# Side-chain changes in a nanobody against a Streptomyces protein

The target is the Immunity protein 35 domain-containing protein from Streptomyces.

Target sequence: MISQNDAFDAARTFLAGTEAGRTYTIVLQPELSTEHPIAWLVRFDSQEHLDTGDFTKAPFTRLVVVPKNGSAAHFPPSHLPVAEYLDRVARGEWPPNKA

Starting nanobody (VHH), numbered sequentially and not by an antibody scheme: QVQLVESGGGVVQPGRSLRLSCAASGFTISDADSGWYRQAPGKQRELVASIRPGTGKTNYADSVKGRFTISRDNSKNTMYLQMNSLKPEDTAVYYCLTLLDGGDDYLRYWGQGTQVTVSS

The two are predicted to dock like this:
Amino acid sequence: MISQNDAFDAARTFLAGTEAGRTYTIVLQPELSTEHPIAWLVRFDSQEHLDTGDFTKAPFTRLVVVPKNGSAAHFPPSHLPVAEYLDRVARGEWPPNKA
Amino acid sequence: QVQLVESGGGVVQPGRSLRLSCAASGFTISDADSGWYRQAPGKQRELVASIRPGTGKTNYADSVKGRFTISRDNSKNTMYLQMNSLKPEDTAVYYCLTLLDGGDDYLRYWGQGTQVTVSS
């Protein structure tokens, strides 16, 4: 089970390889980050948005899911509330079965 | 359902004031990045002012600094734009906008807009 500080490190590493990390100067926001029973929810933003308030400079997503079991950090699906996504993962119901 | 409803626009003379309101429903306004954009005829939308969740740190376009003030009233779930010393170049449709956070529907929500006209 990984710690919150480990989760911040994992989120930085993950973001460095993403379009957001290539486009923006990434700033983690510990004060806005939260915990779910199975994952750390690491909030981030761009320094460009924080400096200007211009929403066109904000990353498309501003949340990284870091599973406590050591599985890979990832962006949550955009079509569900993150709590619902994680509840489904915790119940073994993700991903949905394909027909 | 997320909804933003602007009000308070109108026709005023230069040097006068208006206060715009943006009533939010379906989310808590203090939990989201919120702001005002405007679009004048034939121009692109531009940022006017924004306010951060939590602390309420504000940002303003250079063209409105010292004249416009963004604020919110969390008990009414409403954001405001106080526009003082209005100029003809402030004429535009004003939109409120919010960024919802998290793995919810990560969307930029716009209101319908309210017209502000500053003319002699």

All structures and binding effects described here, however reasonable they seem, are computed and have not been measured.

## Step 1: Lys57Ile and Asn59Tyr

Together, Lys57Ile and Asn59Tyr in CDR2 are predicted to be tolerated, with no clear gain. The starting nanobody cannot be placed reliably on the target, so there are no earlier contacts to compare. In the variant, Tyr59 lies along target residues Leu50 to Gly53 and hydrogen-bonds to the Leu50 backbone, while Ile57 finds no lasting partner. The starting design remains the parent sequence.

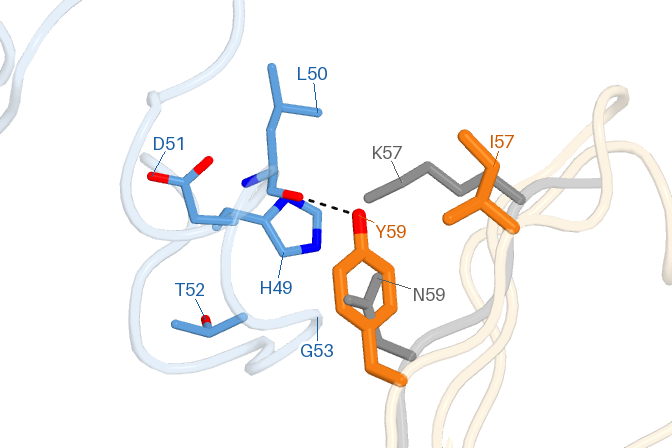
Asn59Tyr and Lys57Ile near target His49 to Gly53, with old side chains gray, new ones orange and target residues blue. Dashes in these pictures mark polar contacts in a single prediction; a bond that most other predictions lack is treated as absent in the text.

## Step 2: Leu99Glu and Asp104Tyr

The CDR3 changes Leu99Glu and Asp104Tyr leave predicted affinity about the same. Neither the parent sequence nor the variant has a dependable binding geometry, so contacts cannot explain the result. Both changes are set aside.

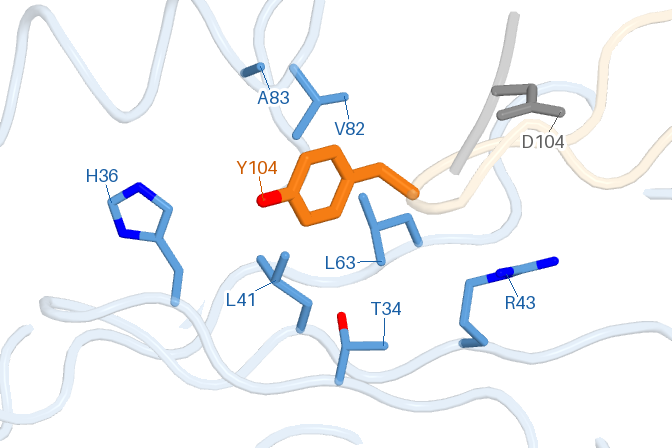
Asp104Tyr near target Leu41, Arg43, Leu63 and Val82, with the old binder superimposed on the new pose.

## Step 3: Asp105His

Asp105His, in CDR3, is favored by the calculation. The nanobody now settles into a defined position, with His105 against target Phe60. A largely neutral ring probably suits this aromatic neighbor better than a carboxylate, which is costly to remove from water. The variant becomes the parent sequence.

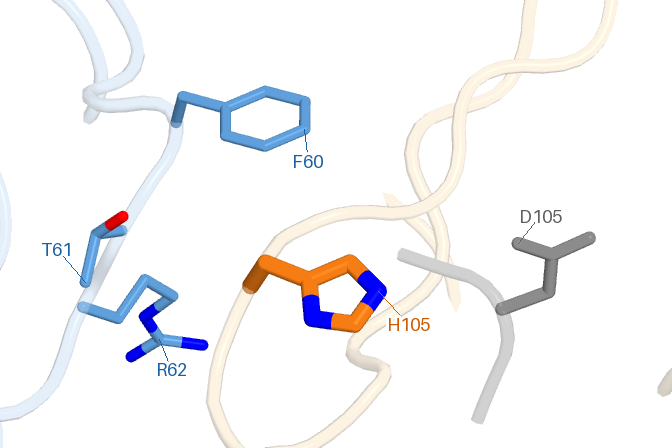
Asp105His beside target Phe60, Thr61 and Arg62, with the old binder superimposed on the new pose.

## Step 4: Asp33Pro and Ser34Met

With Asp33Pro and Ser34Met in CDR1, predicted affinity increases. Pro33 gives up the aspartate's hydrogen bond to target His49 but stays against target Phe55, which residue 34 only grazes before and after. Binder Ser50 trades a hydrogen bond to the target Thr52 backbone and packing against Gly53 for contact with Phe55, and binder Asp104 gains contact with target Pro76 and Val82.

A less polar setting for Phe55 may explain the gain, although neither change can be credited alone. Both enter the parent sequence.

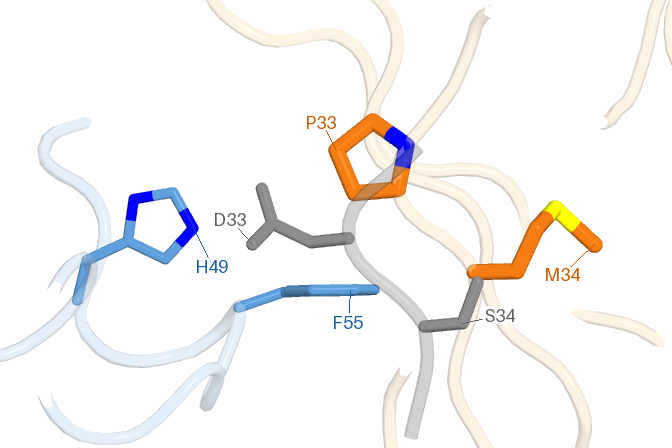
Asp33Pro and Ser34Met with target His49 and Phe55.

## Step 5: His105Arg

His105Arg is predicted to be advantageous. The arginine keeps the histidine's contacts with target Phe60 and Ser78 but no longer touches or hydrogen-bonds to Thr61. Next to it in CDR3, Tyr106 gains contact with target Pro59. No salt bridge appears, so the benefit may come from a flexible side chain letting the loop sit more closely. Arg105 is carried forward.

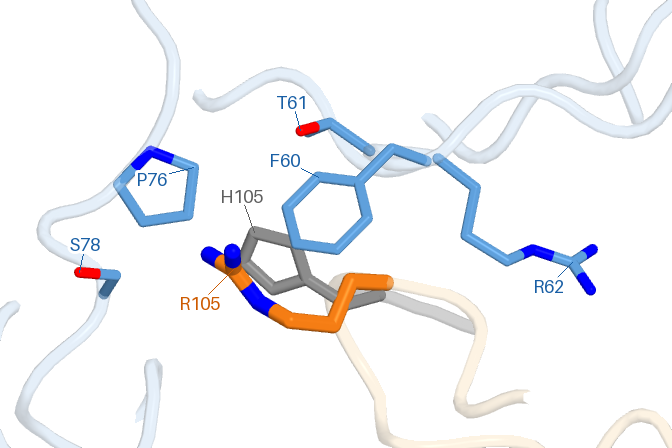
His105Arg among target Phe60, Thr61 and Ser78.

## Step 6: Asp104Ser

Asp104Ser, in CDR3, is disfavored by the calculation. Serine preserves the backbone-to-backbone hydrogen bond with target Arg62 and the contact with Leu63, but loses the aspartate's contacts with target Pro76 and Val82. The smaller side chain seems to leave this patch underfilled, and Asp104 stays.

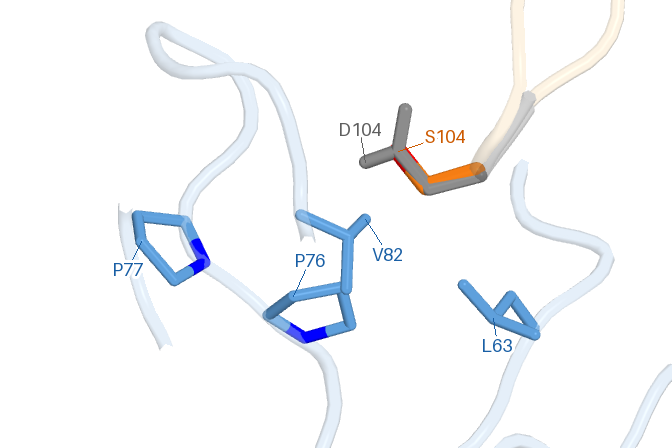
Asp104Ser facing target Leu63, Pro76 and Val82.

## Step 7: Gly102Thr

The CDR3 change Gly102Thr is predicted to be neutral. Neither residue engages the target consistently. Binder Asp101 switches its salt bridge from target Arg43 to Arg62, binder Leu99 reaches target Ala58, and binder Arg108 adds a hydrogen bond to the target Thr56 backbone. Meanwhile, binder Asp104 loses target Pro76. These adjustments apparently balance, and the parent sequence keeps its glycine.

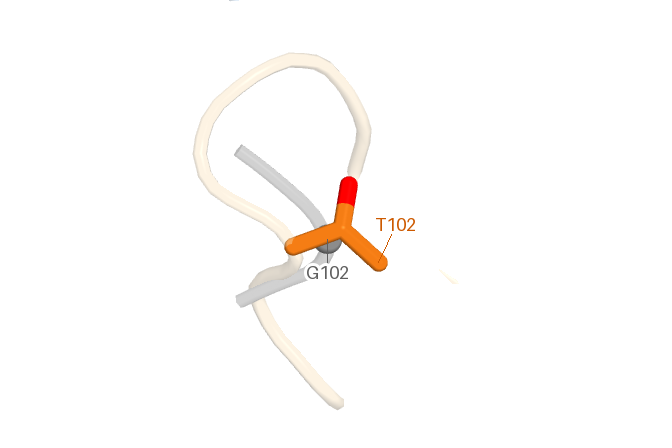
Gly102Thr, with no target residue near enough to be shown.

## Step 8: Arg52Gly and Asp104Tyr

When Arg52Gly in CDR2 is combined with Asp104Tyr in CDR3, predicted affinity decreases sharply. Arg52 rests against target His49 and hydrogen-bonds to its backbone and side chain; glycine does none of this. Binder Asn59 also loses target Gly53. Tyr104 keeps the aspartate's contacts and adds packing and a backbone hydrogen bond at target Ser78.

Releasing His49 is a plausible cost, but this step alone cannot separate the changes. Neither is kept.

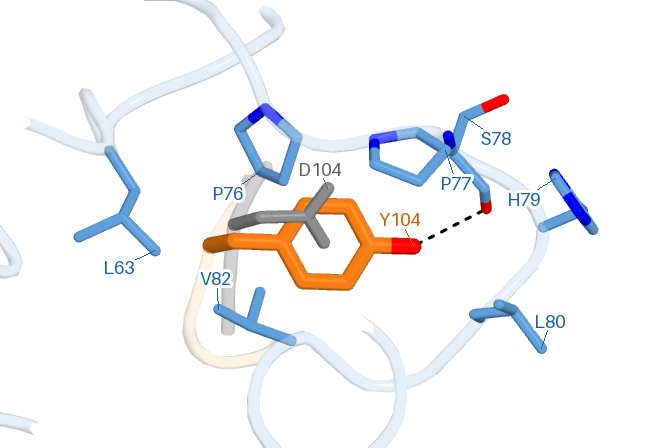
Asp104Tyr with target Leu63, Pro76, Ser78 and Val82.

## Step 9: Arg105Tyr

Arg105Tyr is predicted to be severely damaging. Arginine lies against target Phe60 and Ser78, whereas the tyrosine variant has no reliable placement. Since histidine is accommodated here, a ring as such is unlikely to be the problem; tyrosine may be too large for so rigid a side chain. Arg105 remains.

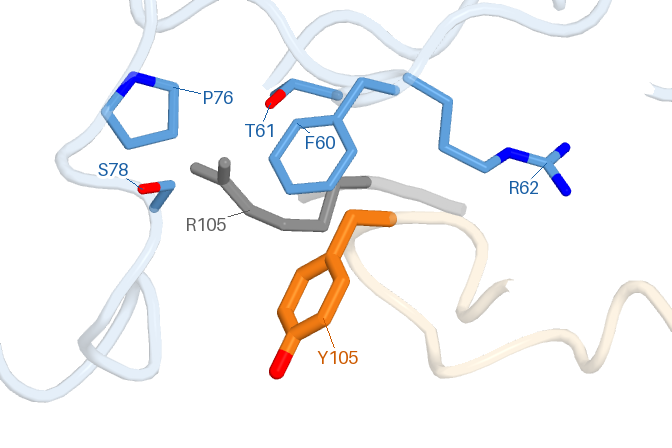
Arg105Tyr near target Phe60, Thr61 and Ser78.

## Step 10: Leu97Ala and Asp104Tyr

The CDR3 pair Leu97Ala and Asp104Tyr is strongly disfavored by the calculation. Ala97 still touches target Phe55, though with less nonpolar surface to offer, and Tyr104 gains target Ser78 while losing Pro76. Binder Tyr37 shifts its packing from target Thr56 to Phe55. Binder Ser50 leaves Phe55, and its hydrogen bond moves from the backbone of target Gly53 to that of Thr52.

Shortening Leu97 may disturb the fit around Phe55, but Tyr104 could share the cost. The parent sequence stands.

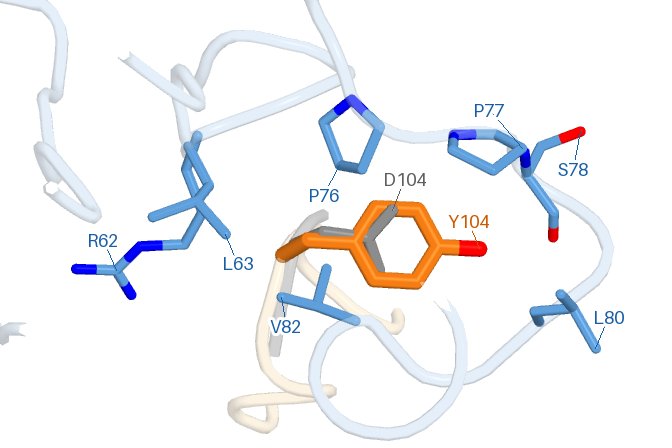
Asp104Tyr beside target Arg62, Leu63, Ser78 and Val82.

## Step 11: Arg108Asn

Arg108Asn, late in CDR3, brings a large decrease in predicted affinity. Arg108 hydrogen-bonds to the backbone of target Phe55 and Ala58, and with asparagine the nanobody no longer docks convincingly. Asparagine can also donate hydrogen bonds, but is probably too short to reach the same carbonyl oxygens. The change is discarded.

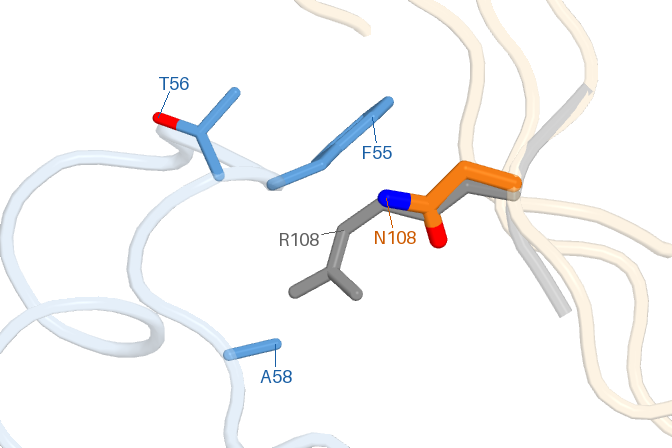
Arg108Asn near target Phe55, Thr56 and Ala58, with the variant superimposed on the earlier design's pose.

## Step 12: Arg108Leu

Arg108Leu is predicted to be damaging, though less so than asparagine. Leucine replaces the arginine's hydrogen bonds with packing against target Phe55. Binder Leu99 gains contact with target His49, but binder Arg52 loses its bond to that residue's backbone, and binder Asn59 parts from target Gly53. Nonpolar contact appears to repay only some of the loss, so Arg108 is retained.

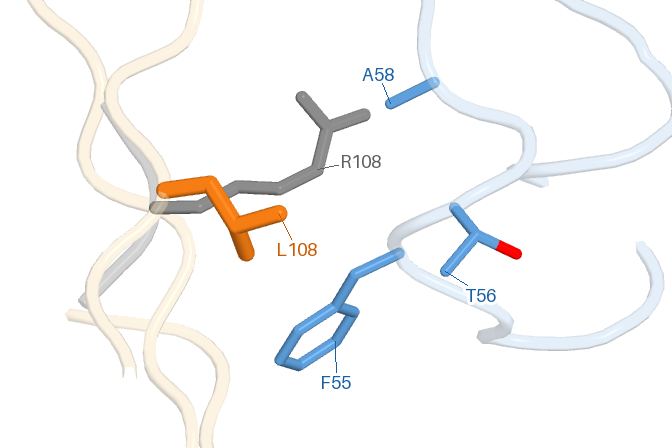
Arg108Leu with target Phe55, Thr56 and Ala58.

## Step 13: Met34Leu

Met34Leu in CDR1 is predicted to be tolerated, without benefit. Both side chains merely brush target Phe55, which may be why one hydrophobic residue can stand in for the other. Binder Arg52 loses its hydrogen bond to the target His49 backbone at no evident cost. The parent sequence keeps Met34.

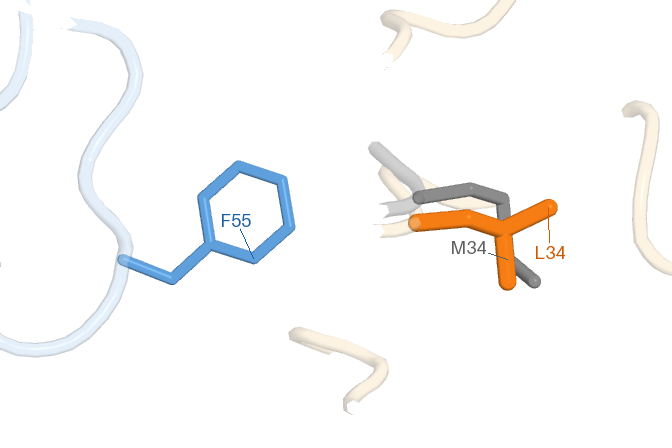
Met34Leu next to target Phe55.

## Step 14: Ser50Trp

With Ser50Trp in CDR2, predicted affinity decreases greatly. Serine hydrogen-bonds to the target Gly53 backbone and touches Phe55. Tryptophan instead lies against target Thr52 and Gly53, bonding to the Thr52 backbone. Among other shifts, binder Arg52 exchanges its hydrogen bonds to target His49 for a bond to the target Asp51 backbone, and binder Asn59 loses target Thr52. The bulky indole seems to displace its neighbors, and it is not adopted.

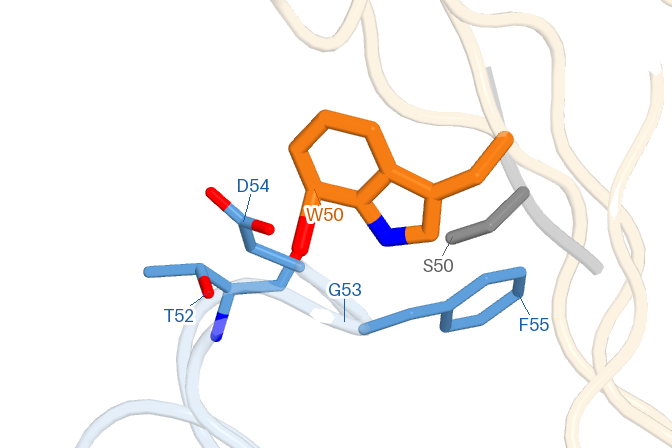
Ser50Trp along target Thr52 to Phe55.

## Step 15: Arg108Ser

Arg108Ser is heavily disfavored by the calculation. The nanobody shifts on the target, and residue 108 leaves the backbone of target Phe55 and Ala58 to hydrogen-bond with target Pro59, Phe60 and Arg62. Binder Tyr37 and Leu99 gain contacts, but binder Leu47 loses target Asp54, and binder Ser50 loses its hold on target Gly53 and Phe55. The new interactions apparently do not make up for the arrangement they replace. Arg108 stays.

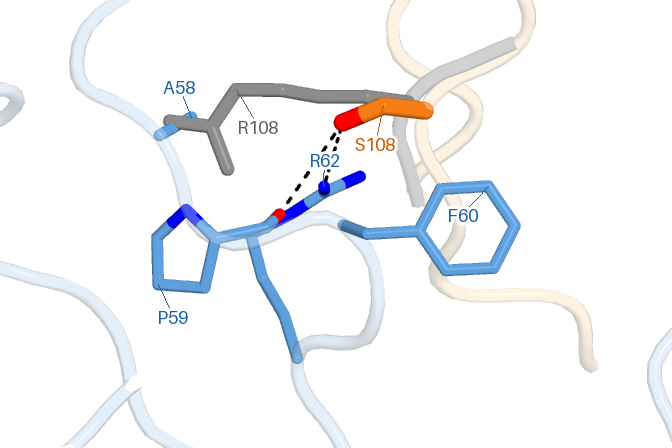
Arg108Ser near target Ala58, Pro59, Phe60 and Arg62, with the old binder superimposed on the new pose.

## Step 16: Leu97Trp

Leu97Trp, at the base of CDR3, is predicted to be highly damaging. Leucine sits against target Phe55, while the tryptophan variant yields no trustworthy complex. Crowding is a reasonable inference, since binder Pro33, Ser50 and Leu99 already gather around the same phenylalanine. Leu97 is retained.

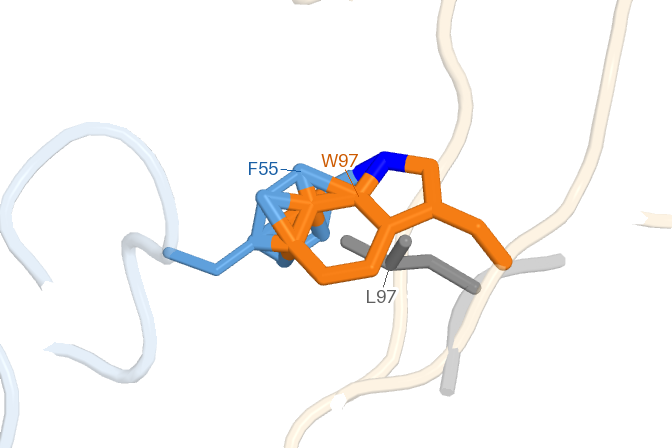
Leu97Trp beside target Phe55.

## Step 17: Asp104Tyr

Made alone, Asp104Tyr decreases predicted affinity. Tyrosine keeps the backbone bond with target Arg62 and the contacts with Leu63 and Pro76, and adds packing and a backbone hydrogen bond at target Ser78. However, it loses target Val82, and binder Asn59 loses target Gly53.

The ring may fit this patch less well, though the contacts do not settle why. The larger losses in steps 8 and 10 suggest that Arg52Gly and Leu97Ala carry costs of their own. Asp104 remains.

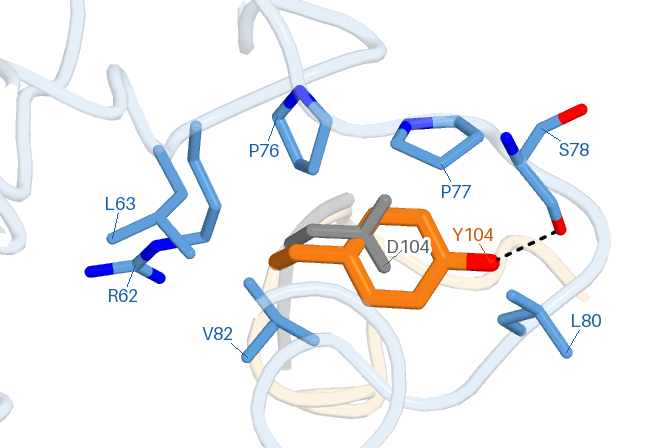
Asp104Tyr among target Arg62, Leu63, Pro76, Ser78 and Val82.

## Step 18: Arg108Gln

Arg108Gln is predicted to be very damaging. Glutamine only skims target Phe55 and does not reproduce the arginine's bonds to the target backbone. Binder Tyr37 loses target Thr56, while binder Ser50 and Arg52 lose hydrogen bonds to target Gly53 and the His49 side chain, respectively. A neutral amide seems a poor substitute for the farther-reaching guanidinium group. The parent sequence is unchanged.

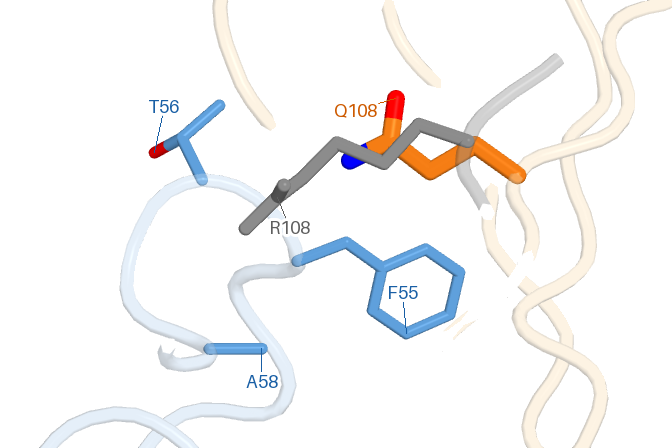
Arg108Gln with target Phe55, Thr56 and Ala58.

## The resulting design

The best design is the one from step 5, which differs from the start by Asp33Pro, Ser34Met and Asp105Arg. The calculation strongly favors it over the starting nanobody, and its interface is modelled with moderate confidence.

Final sequence: QVQLVESGGGVVQPGRSLRLSCAASGFTISDAPMGWYRQAPGKQRELVASIRPGTGKTNYADSVKGRFTISRDNSKNTMYLQMNSLKPEDTAVYYCLTLLDGGDRYLRYWGQGTQVTVSS

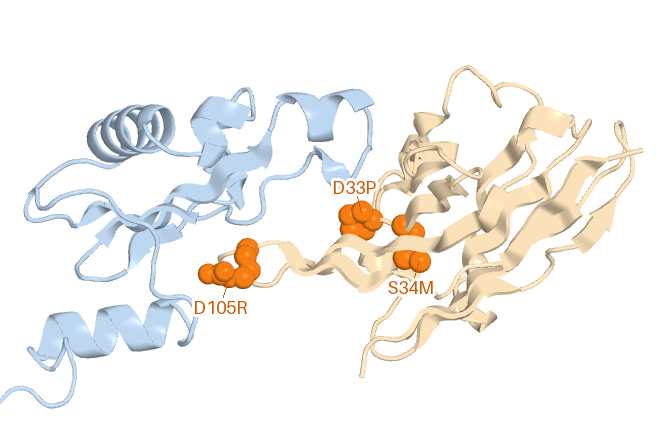
The whole final complex, with the target pale blue, the binder pale orange and side chains that differ from the start as orange spheres.

## What the target asks of a binder

The predictions favor small to medium side chains around target Phe55, supplied by binder Pro33, Ser50, Leu97 and Leu99. Tryptophan at 50 or 97 is strongly disfavored, and alanine at 97 is probably too small. Framework residues Tyr37, Leu47 and Trp110 cover the adjacent target Asp54 and Thr56, though their contributions are untested.

Much of the modelled polar recognition involves the target's backbone. Binder position 108 favors arginine, which reaches the backbone of target Phe55 and Ala58, over asparagine, glutamine, serine and leucine. Binder Arg52 appears to serve similarly at target His49.

Within CDR3, position 105 does best with arginine against target Phe60 and Ser78, followed by histidine, and poorly with aspartate or tyrosine. Position 104 favors aspartate over both the smaller serine and the larger tyrosine. Binder Asp101, paired with target Arg43, and binder Tyr106, bonded to target Asp45, Phe60 and Arg62, also support the modelled interface but are never varied.

The peripheral binder positions 34 and 102 accept leucine and threonine, respectively, without gain. Elsewhere, the predictions argue against crowding target Phe55, removing the interface arginines, or accepting a new contact at the expense of those around it.